# Minibinder substitutions against a Bacteroidota acyltransferase

The site on this Bacteroidota acyltransferase posed a problem of mixed chemistry. Its strands and loops presented greasy side chains alongside charges and exposed backbone, so a binder had to cover nonpolar surface without stranding polar groups away from water. All structures and binding effects here were computed, and would need experiments to confirm them.

Target sequence: MAYSNYSHKPRGILFALRMKAGKWLAGHFPLNIVRVWGLRFCGFKVGRQVYVGQGLFIASMNTEDNCMLIIGDRVAIGPQVMLILSSDANYSQLADIFKPVRGTITLKSDCWIGARAVILPGIIINESAIVGAGAVVTHSVDSKTIVAGVPAKVLKRIG

Starting binder, 65 residues: MSVKELAEIAKELLKKSKVPPYIKKLGYKVVEDIMENSKDDNDEEDKEVLRVIIQNLIDFNASVD

Predicted starting complex, target first:
Amino acid sequence: MAYSNYSHKPRGILFALRMKAGKWLAGHFPLNIVRVWGLRFCGFKVGRQVYVGQGLFIASMNTEDNCMLIIGDRVAIGPQVMLILSSDANYSQLADIFKPVRGTITLKSDCWIGARAVILPGIIINESAIVGAGAVVTHSVDSKTIVAGVPAKVLKRIG
Amino acid sequence: MSVKELAEIAKELLKKSKVPPYIKKLGYKVVEDIMENSKDDNDEEDKEVLRVIIQNLIDFNASVD
């Protein structure tokens, strides 16, 4: 099932401005500590000793409820990673076929996300998992597991 | 390139890398696990894993600001 439960809550202008400002800082500020703070300013949960690479892109749409980003401790996110919290077919006739997909992304402690990886809605990257550069992660990744490719597939379990 | 050659490159990149210490530790663990358990210097899965580690390190270092 591609759908997650959707709880509609009207967007306030202050929430929208806060989200935009936080995302801009997280994606563009040259110092890691400010990029991490930008994520927290959005209302996302971010642990300690997190590295956020330049160019982080977070796709989130009309509402903040039930669609979160949760990042554990000691997570390293490579440059130009794309975290997709929500996705739909927009104005396409495909929107009649493919309903909107929304979901919390969880990056558990000690995981390593390679450059330009794309993480789809609802995905959990478990502890000490490694996502290869350029991977498109379509299923949650088990702890101590290395995935890569498009779509991402398991290459090895770290023993 | 052989598994041993790729592992040597990965270790050199890890040594010189500016990645956080916890990522260095994870990277070394992967490389060492492959070297301990590899019975074939031409194992394509081991090579591919090492290439993932190498590429992730290269990309991280290229993003310095």
């Amino acid at each position: 099932m591609a759908y997650s439960n959707y709880s509609h809550k009207p967007r306030g202008i202050l929430f929208a401005l806060r989200m935009k400002a936080g995302k801009w800082l997280a994606g563009h500020f040259p110092l890691n500590i400010v990029r991490v703070w930008g994520l927290r300013f959005c209302g996302f949960k971010v642990g300690r000793q997190v590295y956020v690479g330049q160019g982080l892109f977070i796709a989130s749409m009309n509402t903040e409820d039930n669609c979160m980003l949760i990042i554990g401790d000691r997570v390293a996110i490579g440059p130009q990673v794309m975290l997709i919290l929500s996705s739909d077919a927009n104005y396409s006739q495909l929107a009649d076929i493919f309903k909107p997909v929304r979901g919390t992304i969880t990056l558990k402690s000690d995981c390593w996300i390679g450059a330009r990886a794309v993480i789809l809605p609802g995905i959990i990257i478990n502890e000490s998992a490694i996502v290869g550069a350029g991977a498109v992660v379509t299923h949650s990744v088990d702890s101590k597991t290395i995935v890569a490719g498009v779509p991402a597939k398991v290459l090895k379990r770290i023993g | 390139m052989s598994v041993k050659e790729l592992a040597e490159i990965a270790k050199e990149l890890l040594k010189k890398s500016k990645v956080p210490p916890y990522i260095k530790k994870l990277g070394y663990k992967v490389v060492e696990d492959i070297m301990e358990n590899s019975k074939d210097d031409n194992d394509e899965e081991d090579k591919e894993v090492l290439r993932v580690i190498i590429q992730n390190l290269i990309d991280f270092n290229a993003s310095v600001d």

The starting binder met the target mainly through its second and third helices. Each mutant was built on, and compared with, the best design so far, called the working design. Substitutions are always in the binder, and the target's residues are identified as such.

Mutant 1 carried L26V+N56T+F60Y. L26 had rested on target S128 and I130, and F60 on target Y51, while N56 lay against target W112 and hydrogen-bonded to the backbone of target V131 and A133. Computationally, the mutant bound far less favorably than the working design. No reliable binding arrangement emerged, so the three effects could not be separated.

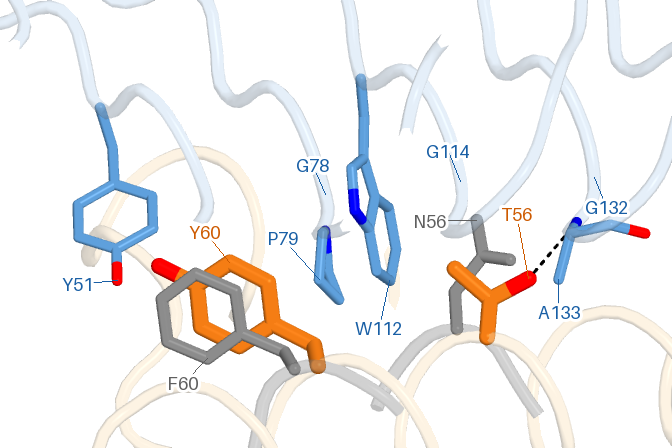
N56T and F60Y near target Y51, W112 and A133, with old side chains gray, new ones orange and target residues blue. In every panel, a dashed line is a polar contact in that particular model; the text goes by what most predictions agree on, which may be fewer bonds.

Mutant 2 carried I23F+L26V+E45I. I23 had contacted target A76 and W112, L26 lay on target S128 and I130, and E45 grazed target L155. The combination weakened the predicted interaction. F23 spread onto target V75, D110 and C111, but V26 and I45 made only glancing contacts, and binder Y22 lost its hydrogen bonds to the backbone of target Q49 and V75. The larger ring may have displaced its neighbor.

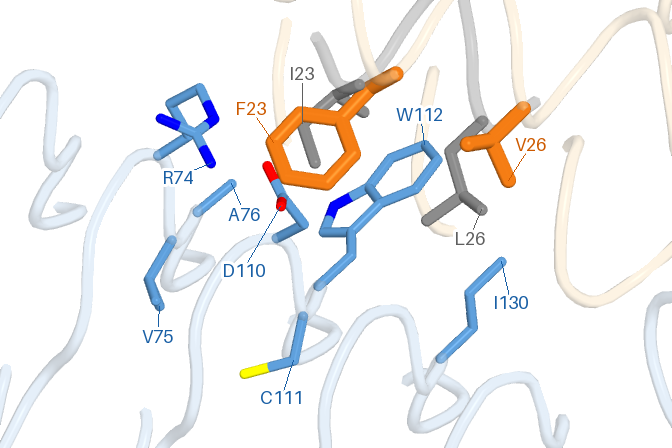
I23F and L26V near target A76, D110, W112 and I130.

Mutant 3 carried L26V+F60Y, altering the residues on target S128 and I130 and on target Y51, respectively. The pair was predicted to weaken binding greatly. V26 kept I130 but lost S128, and Y60 still met Y51. Since L26V had appeared in a milder loss in mutant 2, suspicion fell on the tyrosine, whose hydroxyl would be costly to bury without a partner.

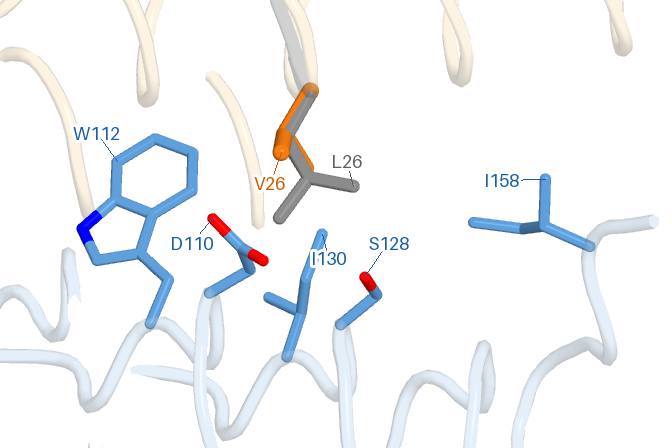
L26V near target S128, I130 and I158.

Mutant 4 carried E48F+V52F+F60Y. E48 had leaned on target L155 and F60 on target Y51, while V52 skimmed target I130, G132, I146, A148 and L155. The predicted interface was far worse than the working design's. The binder found no convincing placement. The new rings may have overfilled the interface, although F60Y had already accompanied two large losses.

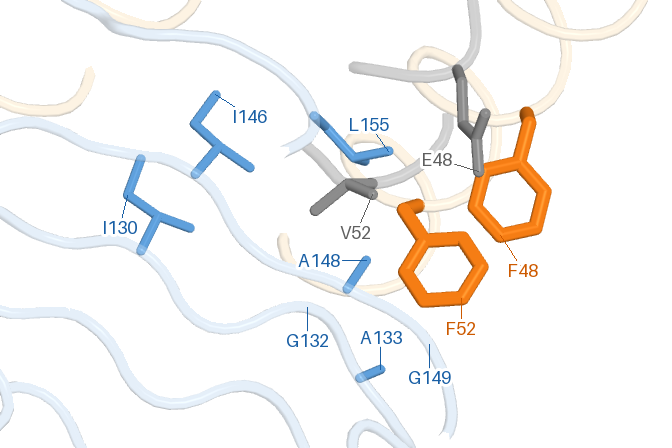
V52F and E48F near target G132, I146, A148 and L155.

Mutant 5 carried Y22F+N56Q. Y22 had lain against target Q49, R74 and V75, hydrogen-bonding to the backbone of Q49 and V75, and N56 had bonded to the backbone of target V131 and A133. In the model, this binder bound much less favorably than the working design. F22, lacking a hydroxyl, made neither bond, and the longer Q56 kept only the one to V131. Both still packed against the target, suggesting that packing could not replace well-aimed hydrogen bonds.

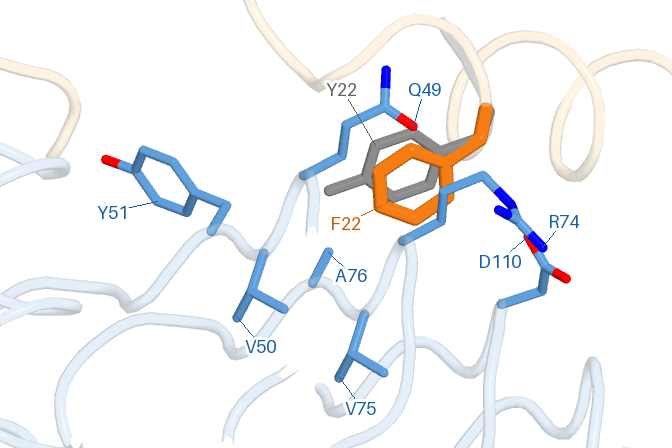
Y22F near target Q49, R74, V75 and D110.

Mutant 6 carried L57T+S63D. L57 had pressed on target W112, and S63 on target P79. Together the substitutions strengthened the predicted interaction, and this became the working design. D63 hydrogen-bonded to target Y51 and the backbone of target Q54, and fitted against target G53, Q54 and P79. T57 only brushed W112, and binder D59 lost its salt bridge to target R116. The carboxylate's new bonds were the likeliest source of the gain, though neither change was tested alone.

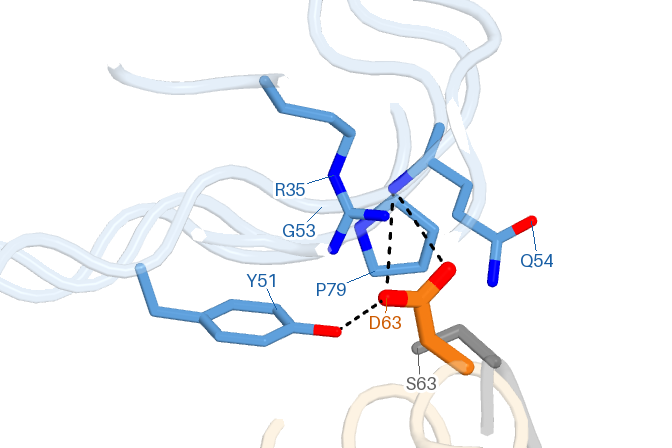
S63D near target R35, Y51, Q54 and P79.

Mutant 7 carried Y22Q+D59F+D63T. Y22 had engaged target Q49 and R74, D59 touched target A115, and D63 bonded to target Y51 and Q54. These changes were predicted to weaken binding sharply. Q22 retained only R74 and T63 only target P79, while binder D46 lost its salt bridge to target K156. F59 added contact with target A133, apparently too little to offset the missing polar interactions.

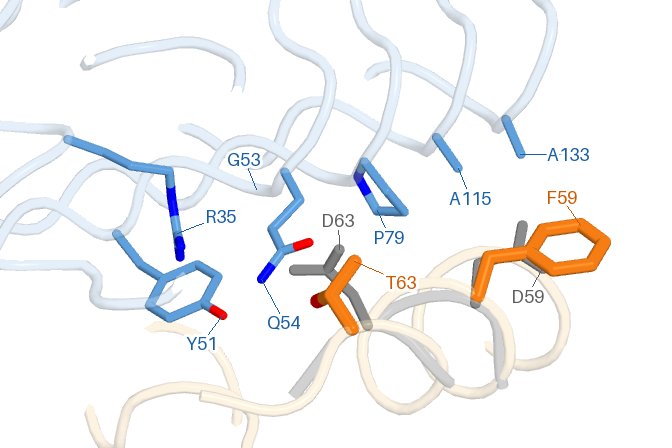
D63T and D59F near target Y51, Q54, P79 and A115.

Mutant 8 carried N56F+D63T, replacing the hydrogen-bond partners of target V131 and A133 and of target Y51 and Q54. Its computed interface fell far short of the working design's. No dependable complex was obtained. Phenylalanine's side chain cannot hydrogen-bond to backbone, and threonine lacks aspartate's charge and reach, so two anchors may have gone at once.

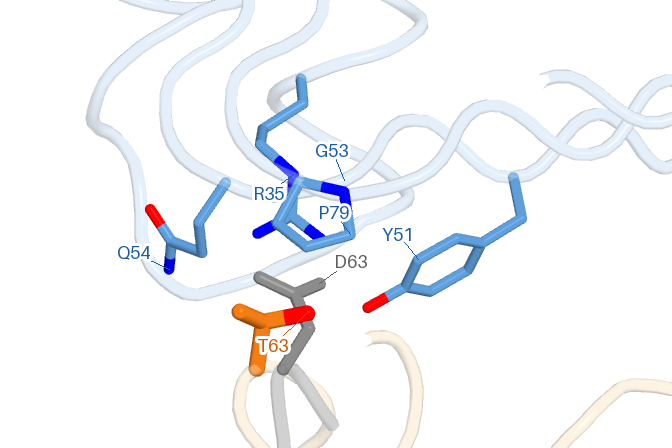
D63T near target Y51, G53, Q54 and P79.

Mutant 9 carried D33A+V52L. D33 had skimmed target K156, I158 and G159, and V52 sat against target G132. Computationally, the binder compared very unfavorably with the working design. A33 had no lasting contact, while L52 kept G132 and added target I146. The contacts did not explain so large a loss, though leucine's shape may have fitted poorly over the glycine.

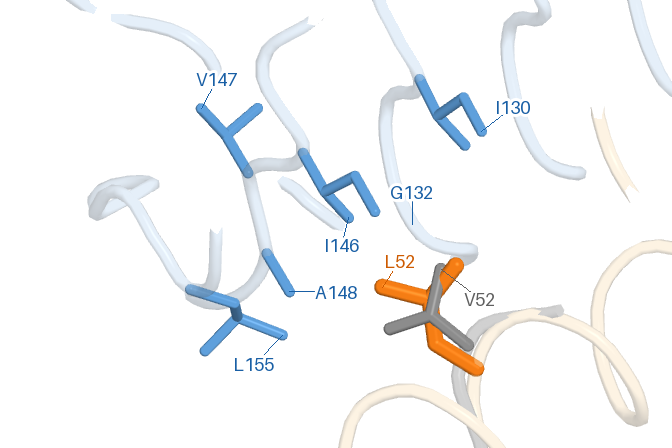
V52L near target G132, I146 and A148.

Mutant 10 carried E45W+D65Y. E45 had only just reached target L155, and the terminal D65 target P30. The pair made the modelled interaction weaker. W45 settled onto L155, Y65 found no steady partner, and the salt bridge between binder D46 and target K156 disappeared. The bulky tryptophan may have gained its contact at its neighbor's expense.

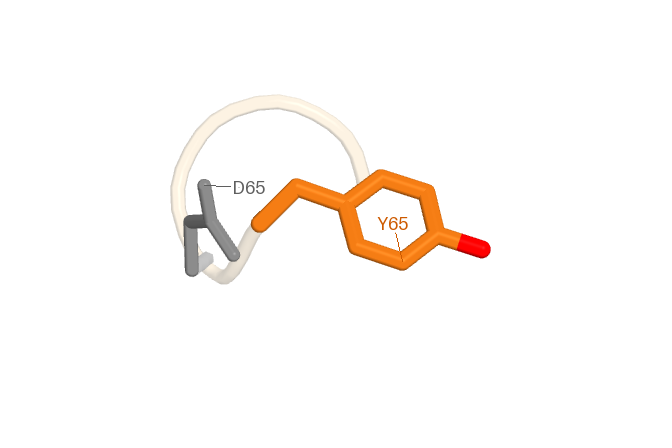
D65Y, with no target residue close enough to be drawn.

Mutant 11 carried Y22E+D63E. Y22 had hydrogen-bonded to target Q49 and packed against target R74, and D63 had bonded to target Y51 and Q54. A large drop in binding was predicted. E22 lost Q49 and brought a negative charge near target D110, probably a repulsive pairing. E63 kept target P79 and made a backbone hydrogen bond with Y51, but lost Q54. Retaining the charge apparently did not make up for the extra methylene.

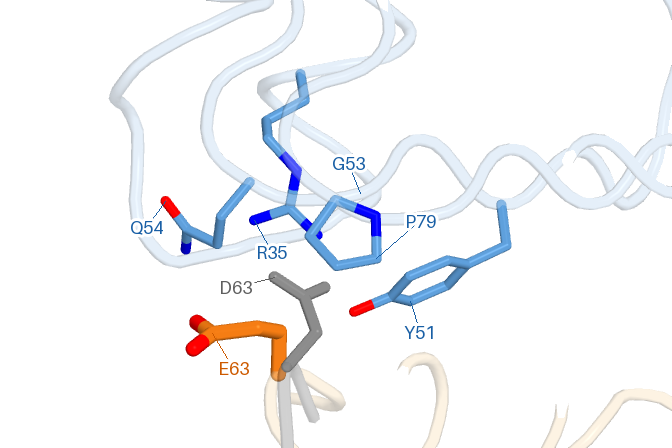
D63E near target R35, Y51, Q54 and P79.

Mutant 12 carried L26P+V49A. L26 had covered target S128 and I130, and binder V49 target L155 and K156. The predicted interface was much poorer than the working design's. P26 made no steady contact, and A49 kept only K156. Both changes removed nonpolar contact, and proline, which lacks a backbone NH, probably also distorted the second helix.

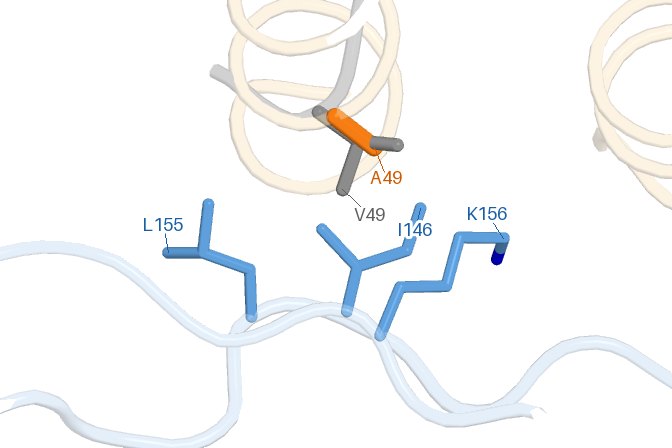
V49A near target I146, L155 and K156.

Mutant 13 carried K29H+I53L. K29 had sat near the like charge of target K144, and binder I53 lightly touched target W112 and I130. Computationally, the mutant bound comparably to the working design, which was retained. H29 hydrogen-bonded to the backbone of target G159, L53 remained marginal, and binder V52 lost target G132. Either these differences mattered little or they cancelled.

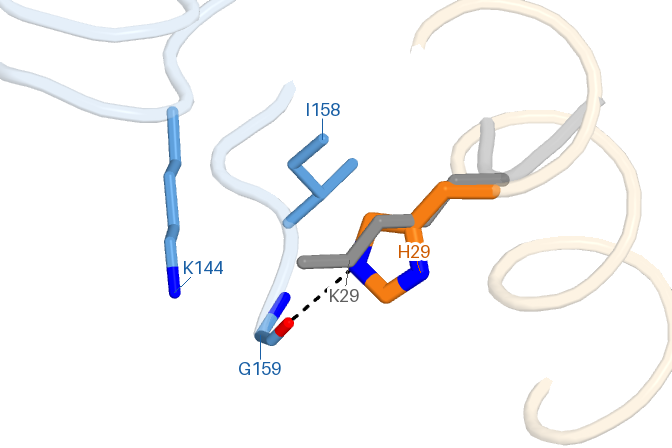
K29H near target K144, I158 and G159.

Mutant 14 carried G27W+T57L, at two positions that had only grazed target W112. The substitutions greatly weakened the predicted interaction. L57 regained its packing on W112, and W27 contacted target W112, I130, I146 and I158, but binder Y22 lost target Q49 and R74. Because leucine had been tolerated in the starting binder, the likelier cause was the tryptophan wedging the second helix out of position.

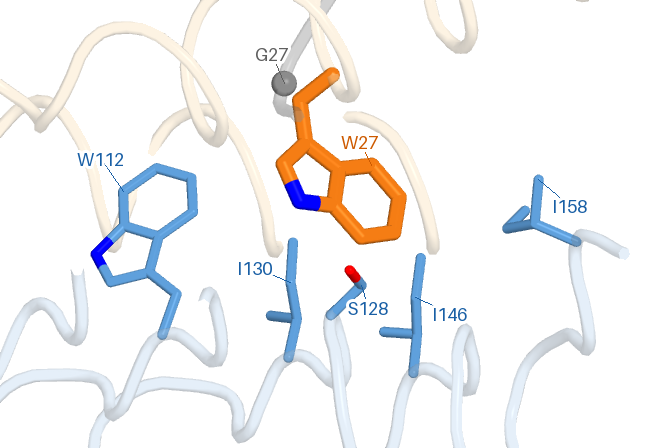
G27W near target W112, I130, I146 and I158.

Mutant 15 carried I23A+K29R+E45T. I23 had rested on target A76 and W112, K29 was near target K144, and E45 brushed target L155. The set was predicted to strengthen binding and became the working design. A23 kept W112, while R29 and T45 behaved much like their predecessors. Binder L14 and V19 now reached W112, and binder P20 reached target Y51. The smaller alanine may have let this region settle closer, although its effect was not isolated.

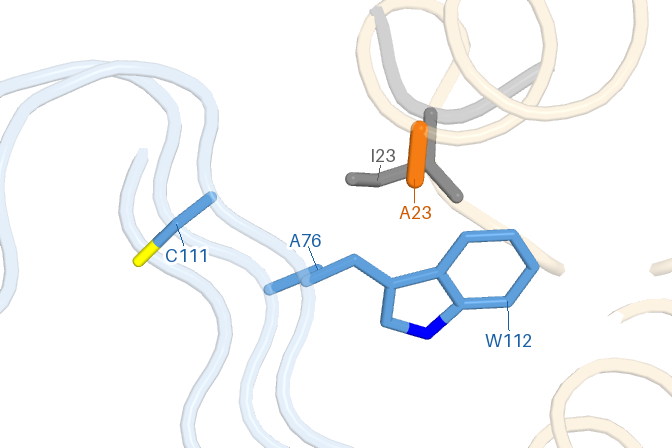
I23A near target A76, C111 and W112.

Mutant 16 carried Y28F+F60L. Y28 had no lasting target contact, and F60 lay against target Y51, A76 and G78. The computed interface improved on the working design's, and both substitutions were kept. F28 still made no steady contact. L60 bridged target Y51 and W112, and binder D63 and V64 gained contacts with Y51, though binder V19 left W112. Given the losses with F60Y, a compact nonpolar residue plausibly fitted best here, but Y28F may also have contributed.

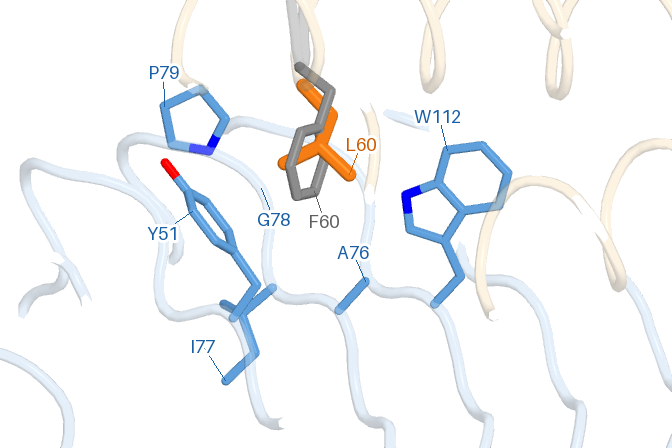
F60L near target Y51, A76, G78 and W112.

Mutant 17 carried V52I+N61D. V52 had sat on target G132, and N61 had no steady partner. The modelled binding was comparable to that of the working design, which stayed in place. I52 traded G132 for target I146 and A148, and D61 remained unengaged. Isoleucine branches at the beta carbon like valine, which may explain why it was tolerated where mutants with leucine or phenylalanine had fared badly.

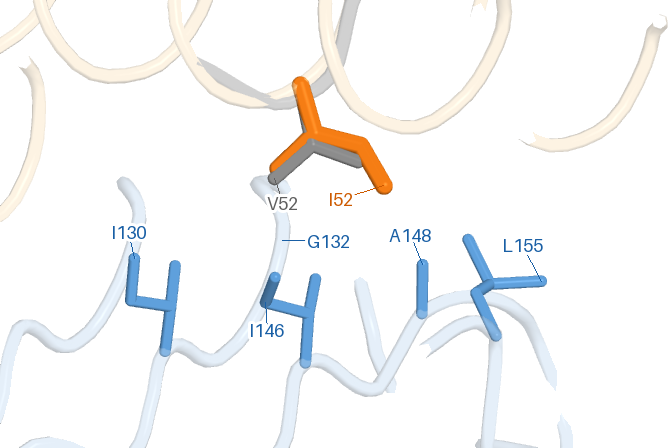
V52I near target G132, I146 and A148.

Mutant 18 carried P20A+A23L+N56Y. P20 had touched target Y51, A23 and N56 both met target W112, and N56 bonded to the backbone of target V131 and A133. The changes severely weakened the predicted interaction. No trustworthy placement remained to inspect, but the loss fitted the earlier results with a larger residue at position 23 or any replacement of N56.

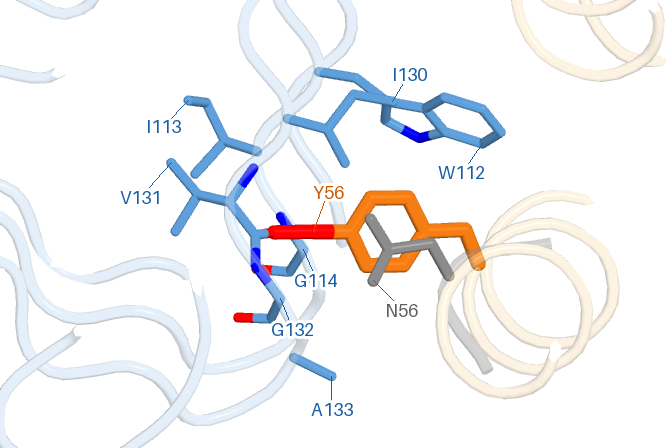
N56Y near target W112, V131, G132 and A133.

The best design overall was mutant 16, carrying I23A+Y28F+K29R+E45T+L57T+F60L+S63D relative to the start. It had a confidently modelled interface and was predicted to bind far better than the starting binder.

Final binder: MSVKELAEIAKELLKKSKVPPYAKKLGFRVVEDIMENSKDDNDETDKEVLRVIIQNTIDLNADVD

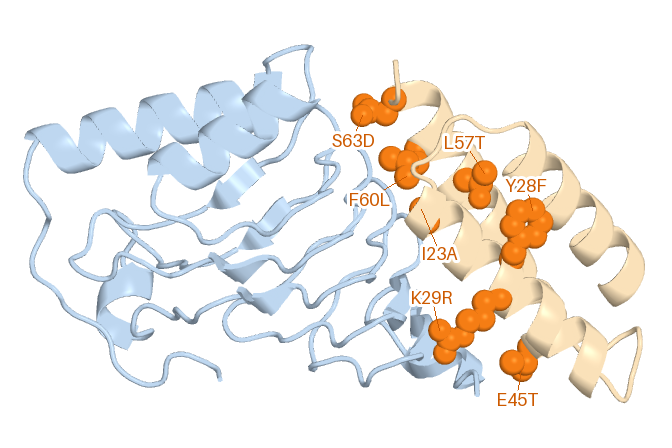
The final complex, with the target pale blue, the binder pale orange and side chains that differ from the start as orange spheres.

The predictions favored three precisely fitted polar anchors, largely aimed at the target's backbone. These were binder Y22 at target Q49 and Y51, binder N56 at target V131 and A133, and binder D63 at target Y51 and Q54. Every mutant that replaced one was predicted to be far worse, even with close chemical relatives, although substitutions always came in groups.

Between the anchors, the predictions favored modest nonpolar side chains: A23 on target W112, L60 across target Y51 and W112, and valine or isoleucine at position 52 near target G132 and I146. Binder L26, V30 and V49 covered target I130, I146, L155 and I158, and binder D46 paired with target K156. Positions 29, 53 and 61 appeared more forgiving. The changes to avoid, on this computed evidence, were added aromatic bulk at positions 23, 27, 45 and 52, tyrosine at 60, shortening or proline at 26, and an acid at 22 beside target D110. Extra contact repeatedly failed to help when existing hydrogen bonds or salt bridges were lost.